The starting design is a 71-residue minibinder that the modelling cannot place on its target with any confidence. That target is a C-type lectin domain-containing protein from Protacanthopterygii.

Target sequence: MYFLLVLPAPDQLTVDSVDTTSAAVSWSQPPGLDQTQHQYQISYHCPGTEPHITTTSSPSITLSDLKPATEYSVTVCTVLENGKQSQLVSTTFTTILPAPDQLTVDSVDTTSAAVSWNQPPGLDQTQHHYQISYRCSGTEPHIATTSSHSITLSDLQPATQYSVTVCTVLENGKQSQLVSTTFTTRSCPEGWRRFGCSCYYLSTERKSWEESRQDCLERGADLVIINSEEEQTFINGFKSVSYVWIGLTDSVTEGTWKWVDGTPLTTPR

Starting design: MKMEAFLYPGSSILSAKTKDGKYVYLKLPSTDKDGKPIYKIYEGDDDEAKEEIKKFKEKNKARFIAIMKAR

Computed backbone of the complex, before any changes:
């Protein structure tokens, strides 16, 4: 027909789906080309890169090998066998930021747990870190960040179920979807009493301070440090008929009292 | 003389002396004329407290049980 002075462009360019490294786009065939041999030329790029160009006879395409968490511009035009092109239709989409993979609880103790995950694929050239959120029921979440793919959660309550989530975070603050798991901390050992995030034990054999501290260390403990009035009240609830050692000494420097964690006696507790 | 701190749980509460006025409360095993325990309050840096702890350790051969906190 003599009336086809301008080649019609595709209609209704639509982004049908997007994942971390691919996107599906489709469009409608322009009217008036049912009996005309034609193809579509697709061009796509992210800022600062040269466009990728491909062709198809289908009114759809899947774009692959895309960078994650990246905005792409895509254009489509109709192309005849003689090389004539229609005007472009354009849209944009953003690939998904991938979540960490394989969130695993590697070990659990009475007051700590180790968790790990795999770095998401496609982020080797993208600066990122991880945000970890963990909580037990009825509490505000604790938030931690790391650029490593593992973390040790500490100061946990004994015998308590925790939920933990991890997501990927970019420098611009964008977050991936969350991955989640649960774990339950171990109970305090038999004969130990729980208070807060700790287990406490009153020994039975009389020893010197240094011998007592060594015994504590061999049991995975240390002589008690009193950090609060509530802790002091709890400790006072032990029904001992004798004096007991606590984790306070001036043995390093006479006259200078320090707790076994190195903090000075005059530090607020 | 180097010293270690101790307390008698169930009869006293230990408080650390801080710049905001809390005290270290060290108890010595003594009795009044009726056999009842006598309690004293000391600051950790106080020379009187140091001397009392020294005397107690020498008199009692300083062997006690311990309160442990898991690490």
């Amino acid at each position: 027909m003599y009336f086809l002075l301008v080649l019609p462009a595709p209609d209704q360019l639509t982004v049908d789906s997007v994942d971390t490294t691919s996107a599906a786009v489709s469009w409608s065939q322009p009217p008036g080309l049912d009996q005309t041999q034609h193809q579509y030329q697709i061009s796509y790029h992210c800022p600062g890169t040269e466009p990728h160009i491909t062709t198809t006879s289908s009114p759809s395409i899947t774009l692959s090998d895309l960078k994650p968490a990246t905005e792409y511009s895509v254009t489509v035009c109709t192309v005849l066998e003689n090389g004539k092109q229609s005007q472009l239709v354009s849209t944009t989409f953003t690939t998904i930021l991938p979540a960490p993979d394989q969130l695993t609880v590697d070990s659990v103790d009475t007051t700590s747990a180790a968790v790990s995950w795999n770095q998401p694929p496609g982020l080797d050239q993208t600066q990122h870190h991880y945000q970890i959120s963990y909580r037990c029921s009825g509490t505000e979440p604790h938030i931690a960040t790391t650029s490593s793919h593992s973390i040790t959660l500490s100061d946990l309550q004994p015998a308590t179920q925790y939920s933990v989530t991890v997501c990927t975070v970019l420098e611009n603050g964008k977050q991936s979807q969350l991955v989640s798991t649960t774990f339950t901390t171990r109970s305090c050992p038999e004969g130990w009493r729980r208070f807060g995030c700790s287990c406490y034990y009153l020994s039975t054999e009389r020893k010197s301070w240094e011998e007592s501290r060594q015994d504590c260390l061999e049991r995975g403990a240390d002589l008690v440090i009193i950090n609060s009035e509530e802790e002091q009240t709890f400790i006072n609830g032990f029904k001992s008929v004798s004096y007991v050692w606590i984790g306070l000494t001036d043995s390093v420097t006479e006259g200078t009292w320090k707790w076994v964690d190195g903090t000075p006696l005059t530090t607020p507790r | 003389m180097k010293m270690e701190a101790f307390l008698y749980p169930g009869s006293s509460i230990l408080s650390a002396k801080t710049k905001d006025g809390k005290y270290v409360y060290l108890k010595l095993p003594s009795t009044d004329k009726d056999g009842k325990p006598i309690y004293k309050i000391y600051e950790g840096d106080d020379d009187e407290a140091k001397e009392e702890i020294k005397k107690f350790k020498e008199k009692n051969k300083a062997r006690f049980i311990a309160i442990m906190k898991a690490r």

All structures here are predictions, and each effect comes from comparing modelled interfaces rather than from measurement. Residues numbered up to 71 are the binder's, and those above 100 are the target's.

## Mutant 1

M3N, L7M and M68Y leave predicted affinity about where it starts. In this model, N3 hydrogen-bonds to D250, M7 rests on I235 and I246, and Y68 lies against W192 and Y201 while hydrogen-bonding to D215. Plausible contacts alone do not make a better design, and the start remains the current lead.

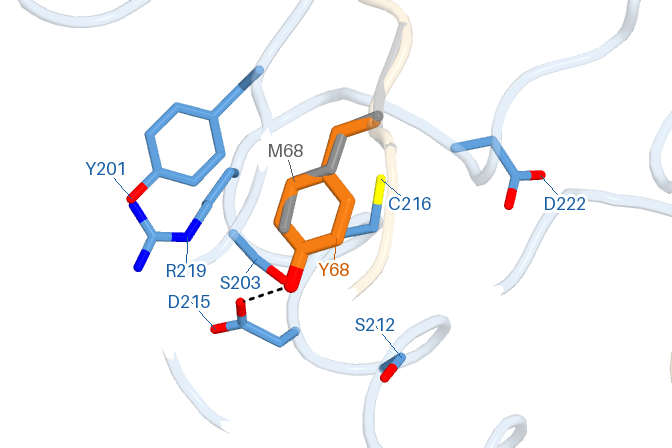
M68Y near target Y201, D215 and R219, with the old side chain gray, the new one orange and target residues blue. These views use one predicted model apiece and draw its polar contacts as dashes; some don't hold up in repeat predictions, and the text doesn't count them.

## Mutant 2

With S11A, A16H and A62V, predicted affinity again holds level. Loop residue V62 meets W245, but H16 only grazes the region around W257, and A11 finds no consistent partner. None is kept.

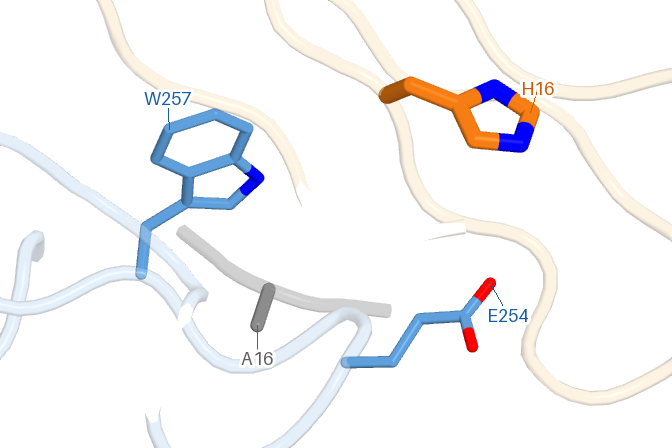
A16H near target E254 and W257, with the old binder overlaid on the new pose.

## Mutant 3

Predicted affinity rises with E4Y, I38V and A70I. Y4, in the N-terminal loop, lies against W209, W245 and T249 and hydrogen-bonds to E210. Tyrosine plausibly suits these aromatic and acidic neighbors better than a negatively charged glutamate. On the last strand, I70 meets W192 and pairs its backbone with C199, while V38 has no steady partner. The three cannot be credited separately, and together they form the current lead.

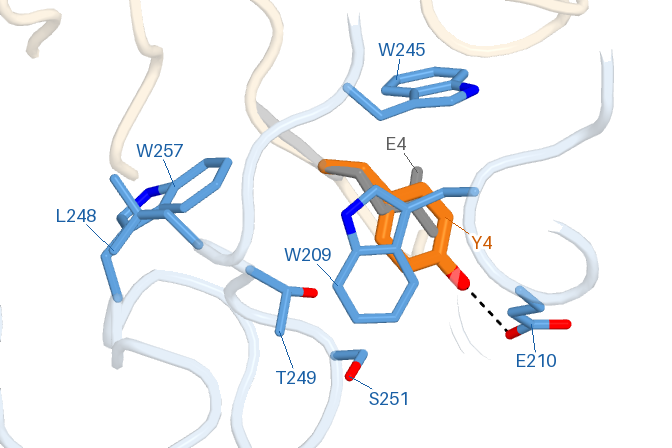
E4Y among target W209, E210, W245 and T249.

## Mutant 4

P29I, R63E and F64P bring a large rise in predicted affinity. In the loop before the last strand, P64 keeps phenylalanine's backbone bond to K207 and its contacts with Y243 and W245, and adds V244. Proline's rigidity may hold this loop in a useful shape. E63 gives up arginine's salt bridge to E211 but gains a backbone hydrogen bond to R206, and position 29 moves from Q232 to P268. Elsewhere, Y4 reaches S251 and S11 bonds to N236. This combination becomes the current lead.

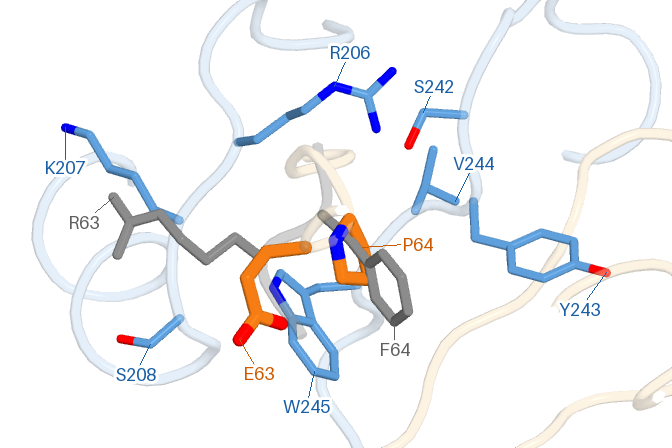
F64P and R63E beside target R206, K207, Y243 and W245.

## Mutant 5

P9M with I65P makes little difference to predicted affinity. M9 extends its loop's reach to I235 and F238 and adds a backbone bond to S242. P65, lacking an amide hydrogen, loses isoleucine's backbone bond to Y243, along with contacts from S203 to E205. A gain and a loss may be cancelling, and the current lead stands.

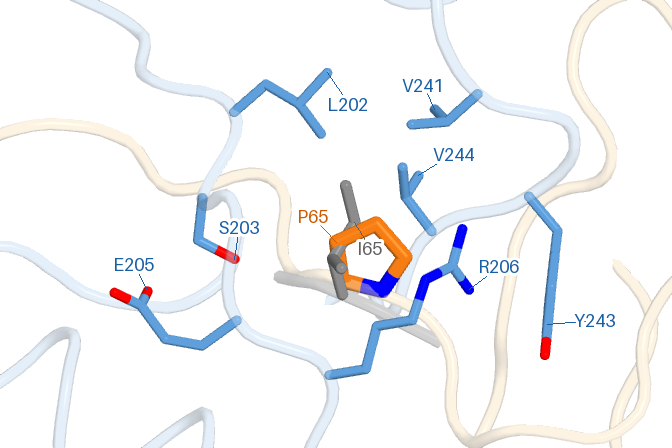
I65P near target L202, R206, V241 and Y243.

## Mutant 6

Predicted affinity falls with G10A and I70L. G10's backbone bond to N236 disappears, whereas L70 keeps isoleucine's contacts and adds T110 and W192. The loop replacement is the likelier cause, perhaps because glycine adopts backbone angles that alanine disfavors. Both are dropped.

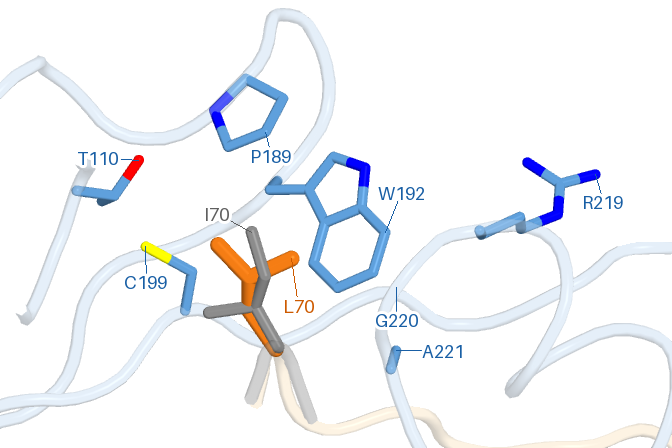
I70L beside target T110, P189, W192 and C199.

## Mutant 7

M3Y, S11L and P64M together lower predicted affinity. Y3 and M64 reproduce the contacts of the residues they replace, but L11 loses serine's backbone bond to N236, and neighboring S12 loses its bond to Q232. A bulky hydrophobic residue may fit poorly beside these polar groups, and losing proline's stiffness could also contribute. The current lead is unchanged.

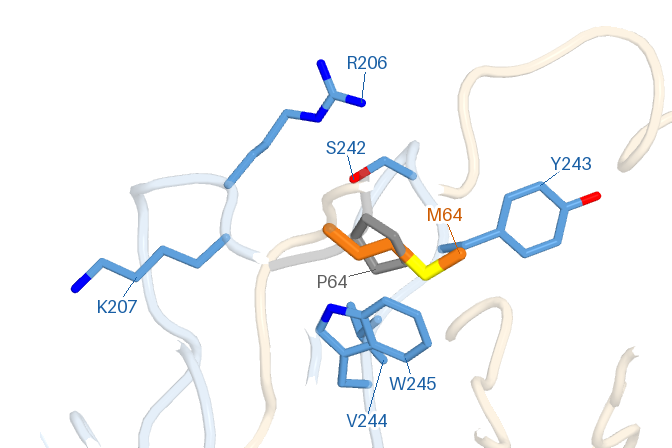
P64M near target K207, Y243, V244 and W245.

## Mutant 8

Y39H and P64E send predicted affinity down sharply. H39 preserves the strand's backbone pairing with T266 but loses tyrosine's hydrogen bond to Q232. E64 gains a backbone bond to W245 yet loses V244, and it puts a charge beside aromatic rings. F56 and I65 also lose their bonds to Y243. Either replacement could be responsible, and neither is kept.

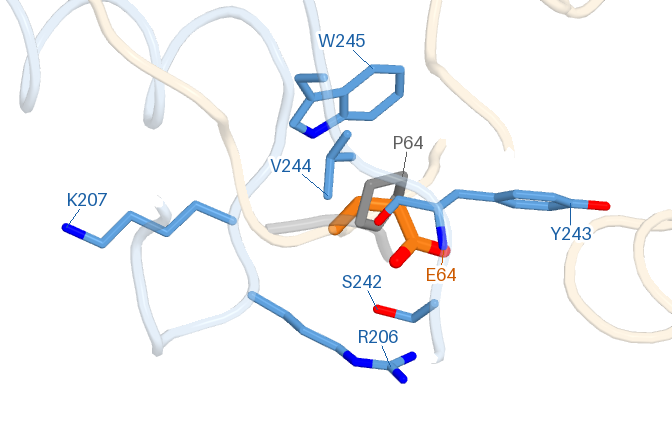
P64E near target K207, Y243, V244 and W245.

## Mutant 9

The combination Y4F, L7F and L14N makes predicted affinity fall. Without a hydroxyl, F4 loses the E210 hydrogen bond, and it no longer reaches S251. Polar N14 only brushes I226 and I246, where leucine makes hydrophobic contact, while F7 keeps the same partners as L7. Positions 4 and 14 are the likelier culprits, and the set is discarded.

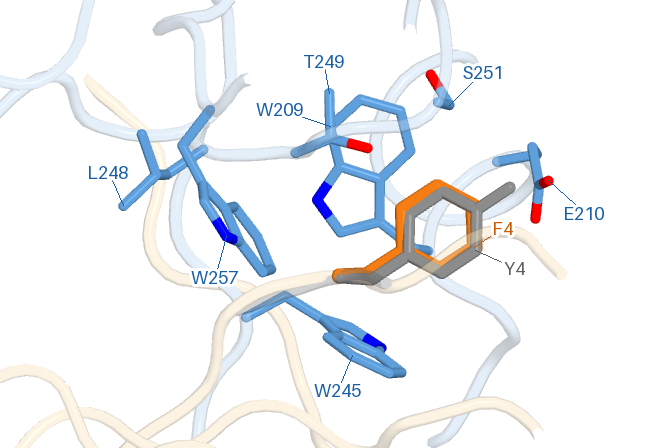
Y4F among target W209, E210, W245 and S251.

## Mutant 10

Predicted affinity scarcely moves with Y8E, E63D and I70A. E8 still touches Y243 but not S242, D63 loses the backbone bond to R206, and A70 still pairs with C199. These side chains appear dispensable, which hints that A70I is not the main source of mutant 3's gain. The current lead stays.

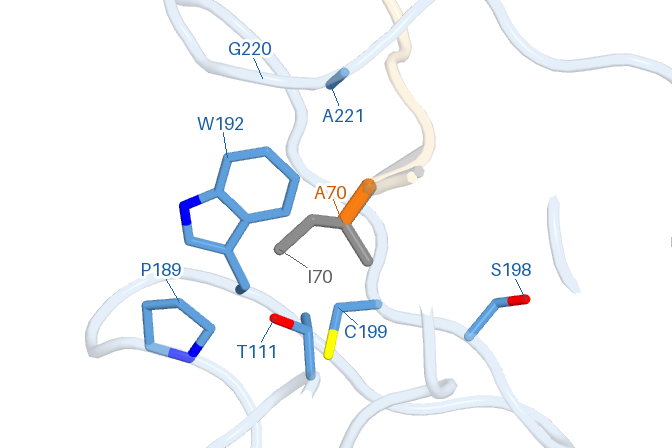
I70A near target P189, W192 and C199.

## Mutant 11

V38Q, A62Q and I65Y produce a fall in predicted affinity. Q38 loses valine's contacts with T267 and P268. Y65 loses L202, S203, V244 and the backbone bond to Y243, suggesting that the ring fits this strand position less well than isoleucine. New hydrogen bonds from Q62 to R206 and Y243 do not compensate, and all three are dropped.

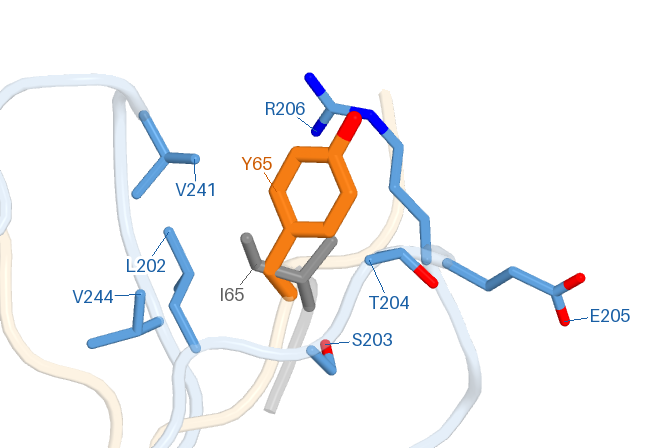
I65Y near target L202, T204, R206 and V241.

## Mutant 12

For V38I, K69R and I70Q, predicted affinity is essentially unchanged. I38 touches the same residues as valine, and R69 preserves lysine's salt bridge to E231. Q70 keeps the C199 pairing and hydrogen-bonds to T110. Similar chemistry seems interchangeable at 38 and 69, but nothing displaces the current lead.

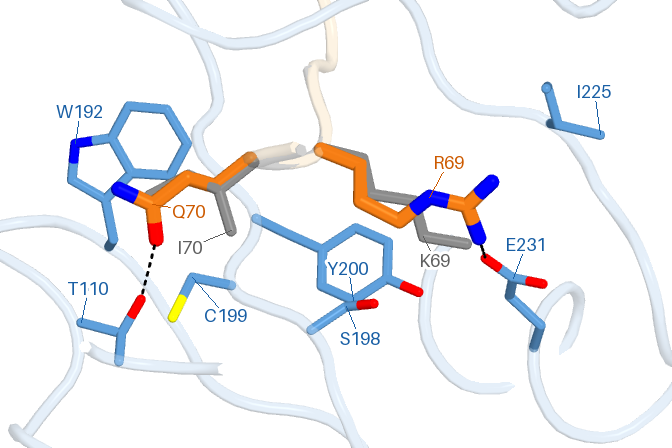
K69R and I70Q near target T110, C199, Y200 and E231.

## Mutant 13

Predicted affinity drops with A5I, S12Q and A16V. A5's backbone bonds to I246 and L248 vanish with isoleucine, and nearby M3 loses backbone bonds to T249 and D250. The branched side chain probably keeps this segment from lying close to the target. Q12 also loses serine's bond to Q232, while V16 still meets W257. None is carried forward.

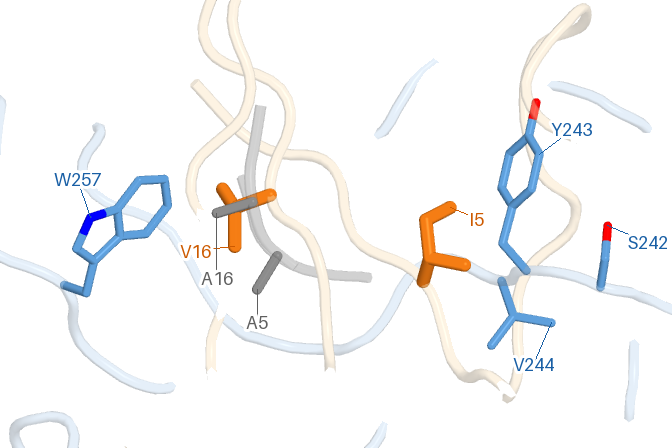
A5I and A16V with target Y243, V244 and W257, the old binder overlaid on the new pose.

## Mutant 14

K17L and E63L leave predicted affinity steady. L17 loses lysine's contact with W245, and L63 keeps both the backbone bond to R206 and the contact with K207. A negative charge at 63 therefore seems unnecessary, despite these basic neighbors. The current lead is retained.

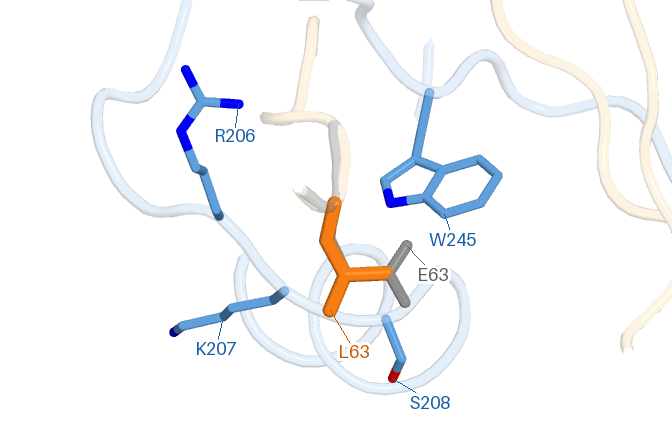
E63L beside target R206 and K207.

## Mutant 15

With P9M and S11T, predicted affinity rises. M9 reaches I235 and again forms a backbone bond with S242, plausibly using the amide hydrogen that proline lacks. T11 makes backbone hydrogen bonds to both Q232 and N236, where serine bonds only to N236. This supports the idea that I65P masks a benefit in mutant 5, though P9M is never tested alone. Both replacements are kept.

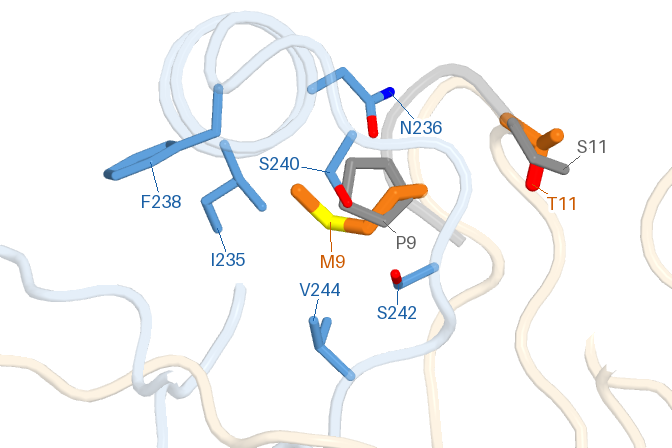
P9M and S11T near target I235, N236, S242 and V244.

## What the predictions favor

Mutant 15 is the best design overall, with a confidently modelled interface and predicted affinity far above the start. It carries E4Y, P9M, S11T, P29I, I38V, R63E, F64P and A70I.

Final design: MKMYAFLYMGTSILSAKTKDGKYVYLKLISTDKDGKPVYKIYEGDDDEAKEEIKKFKEKNKAEPIAIMKIR

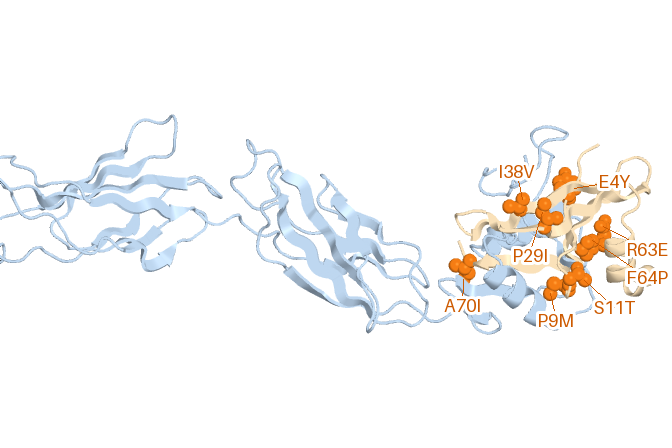
The final complex, with the target pale blue, the binder pale orange and side chains that differ from the start as orange spheres.

The predictions favor a binder that lays backbone against the target's strands, through positions 3 to 9 along S242 to D250, and positions 64 to 70 along C199 to K207 and Y243 to W245. Because replacements come in groups, the side-chain preferences are inferences.

At the N-terminal end, the models favor tyrosine at 4 for W209, W245 and E210, a small residue at 5 and a hydrophobic one at 7. Methionine, glycine and threonine at 9 to 11 suit the surface near Q232, I235 and N236, and leucine at 14 covers I246. Further along, they favor valine or isoleucine at 38, tyrosine at 39 for Q232, proline at 64, isoleucine at 65 and a positive charge at 69 for E231. Positions 63 and 70 tolerate varied side chains.

The replacements to avoid are those that accompany falls in predicted affinity and disturb these contacts: added bulk at 5, 10, 11 or 12, loss of tyrosine at 4 or 39, polar residues at 14 or 38, a large ring at 65, and methionine or especially glutamate in place of proline at 64.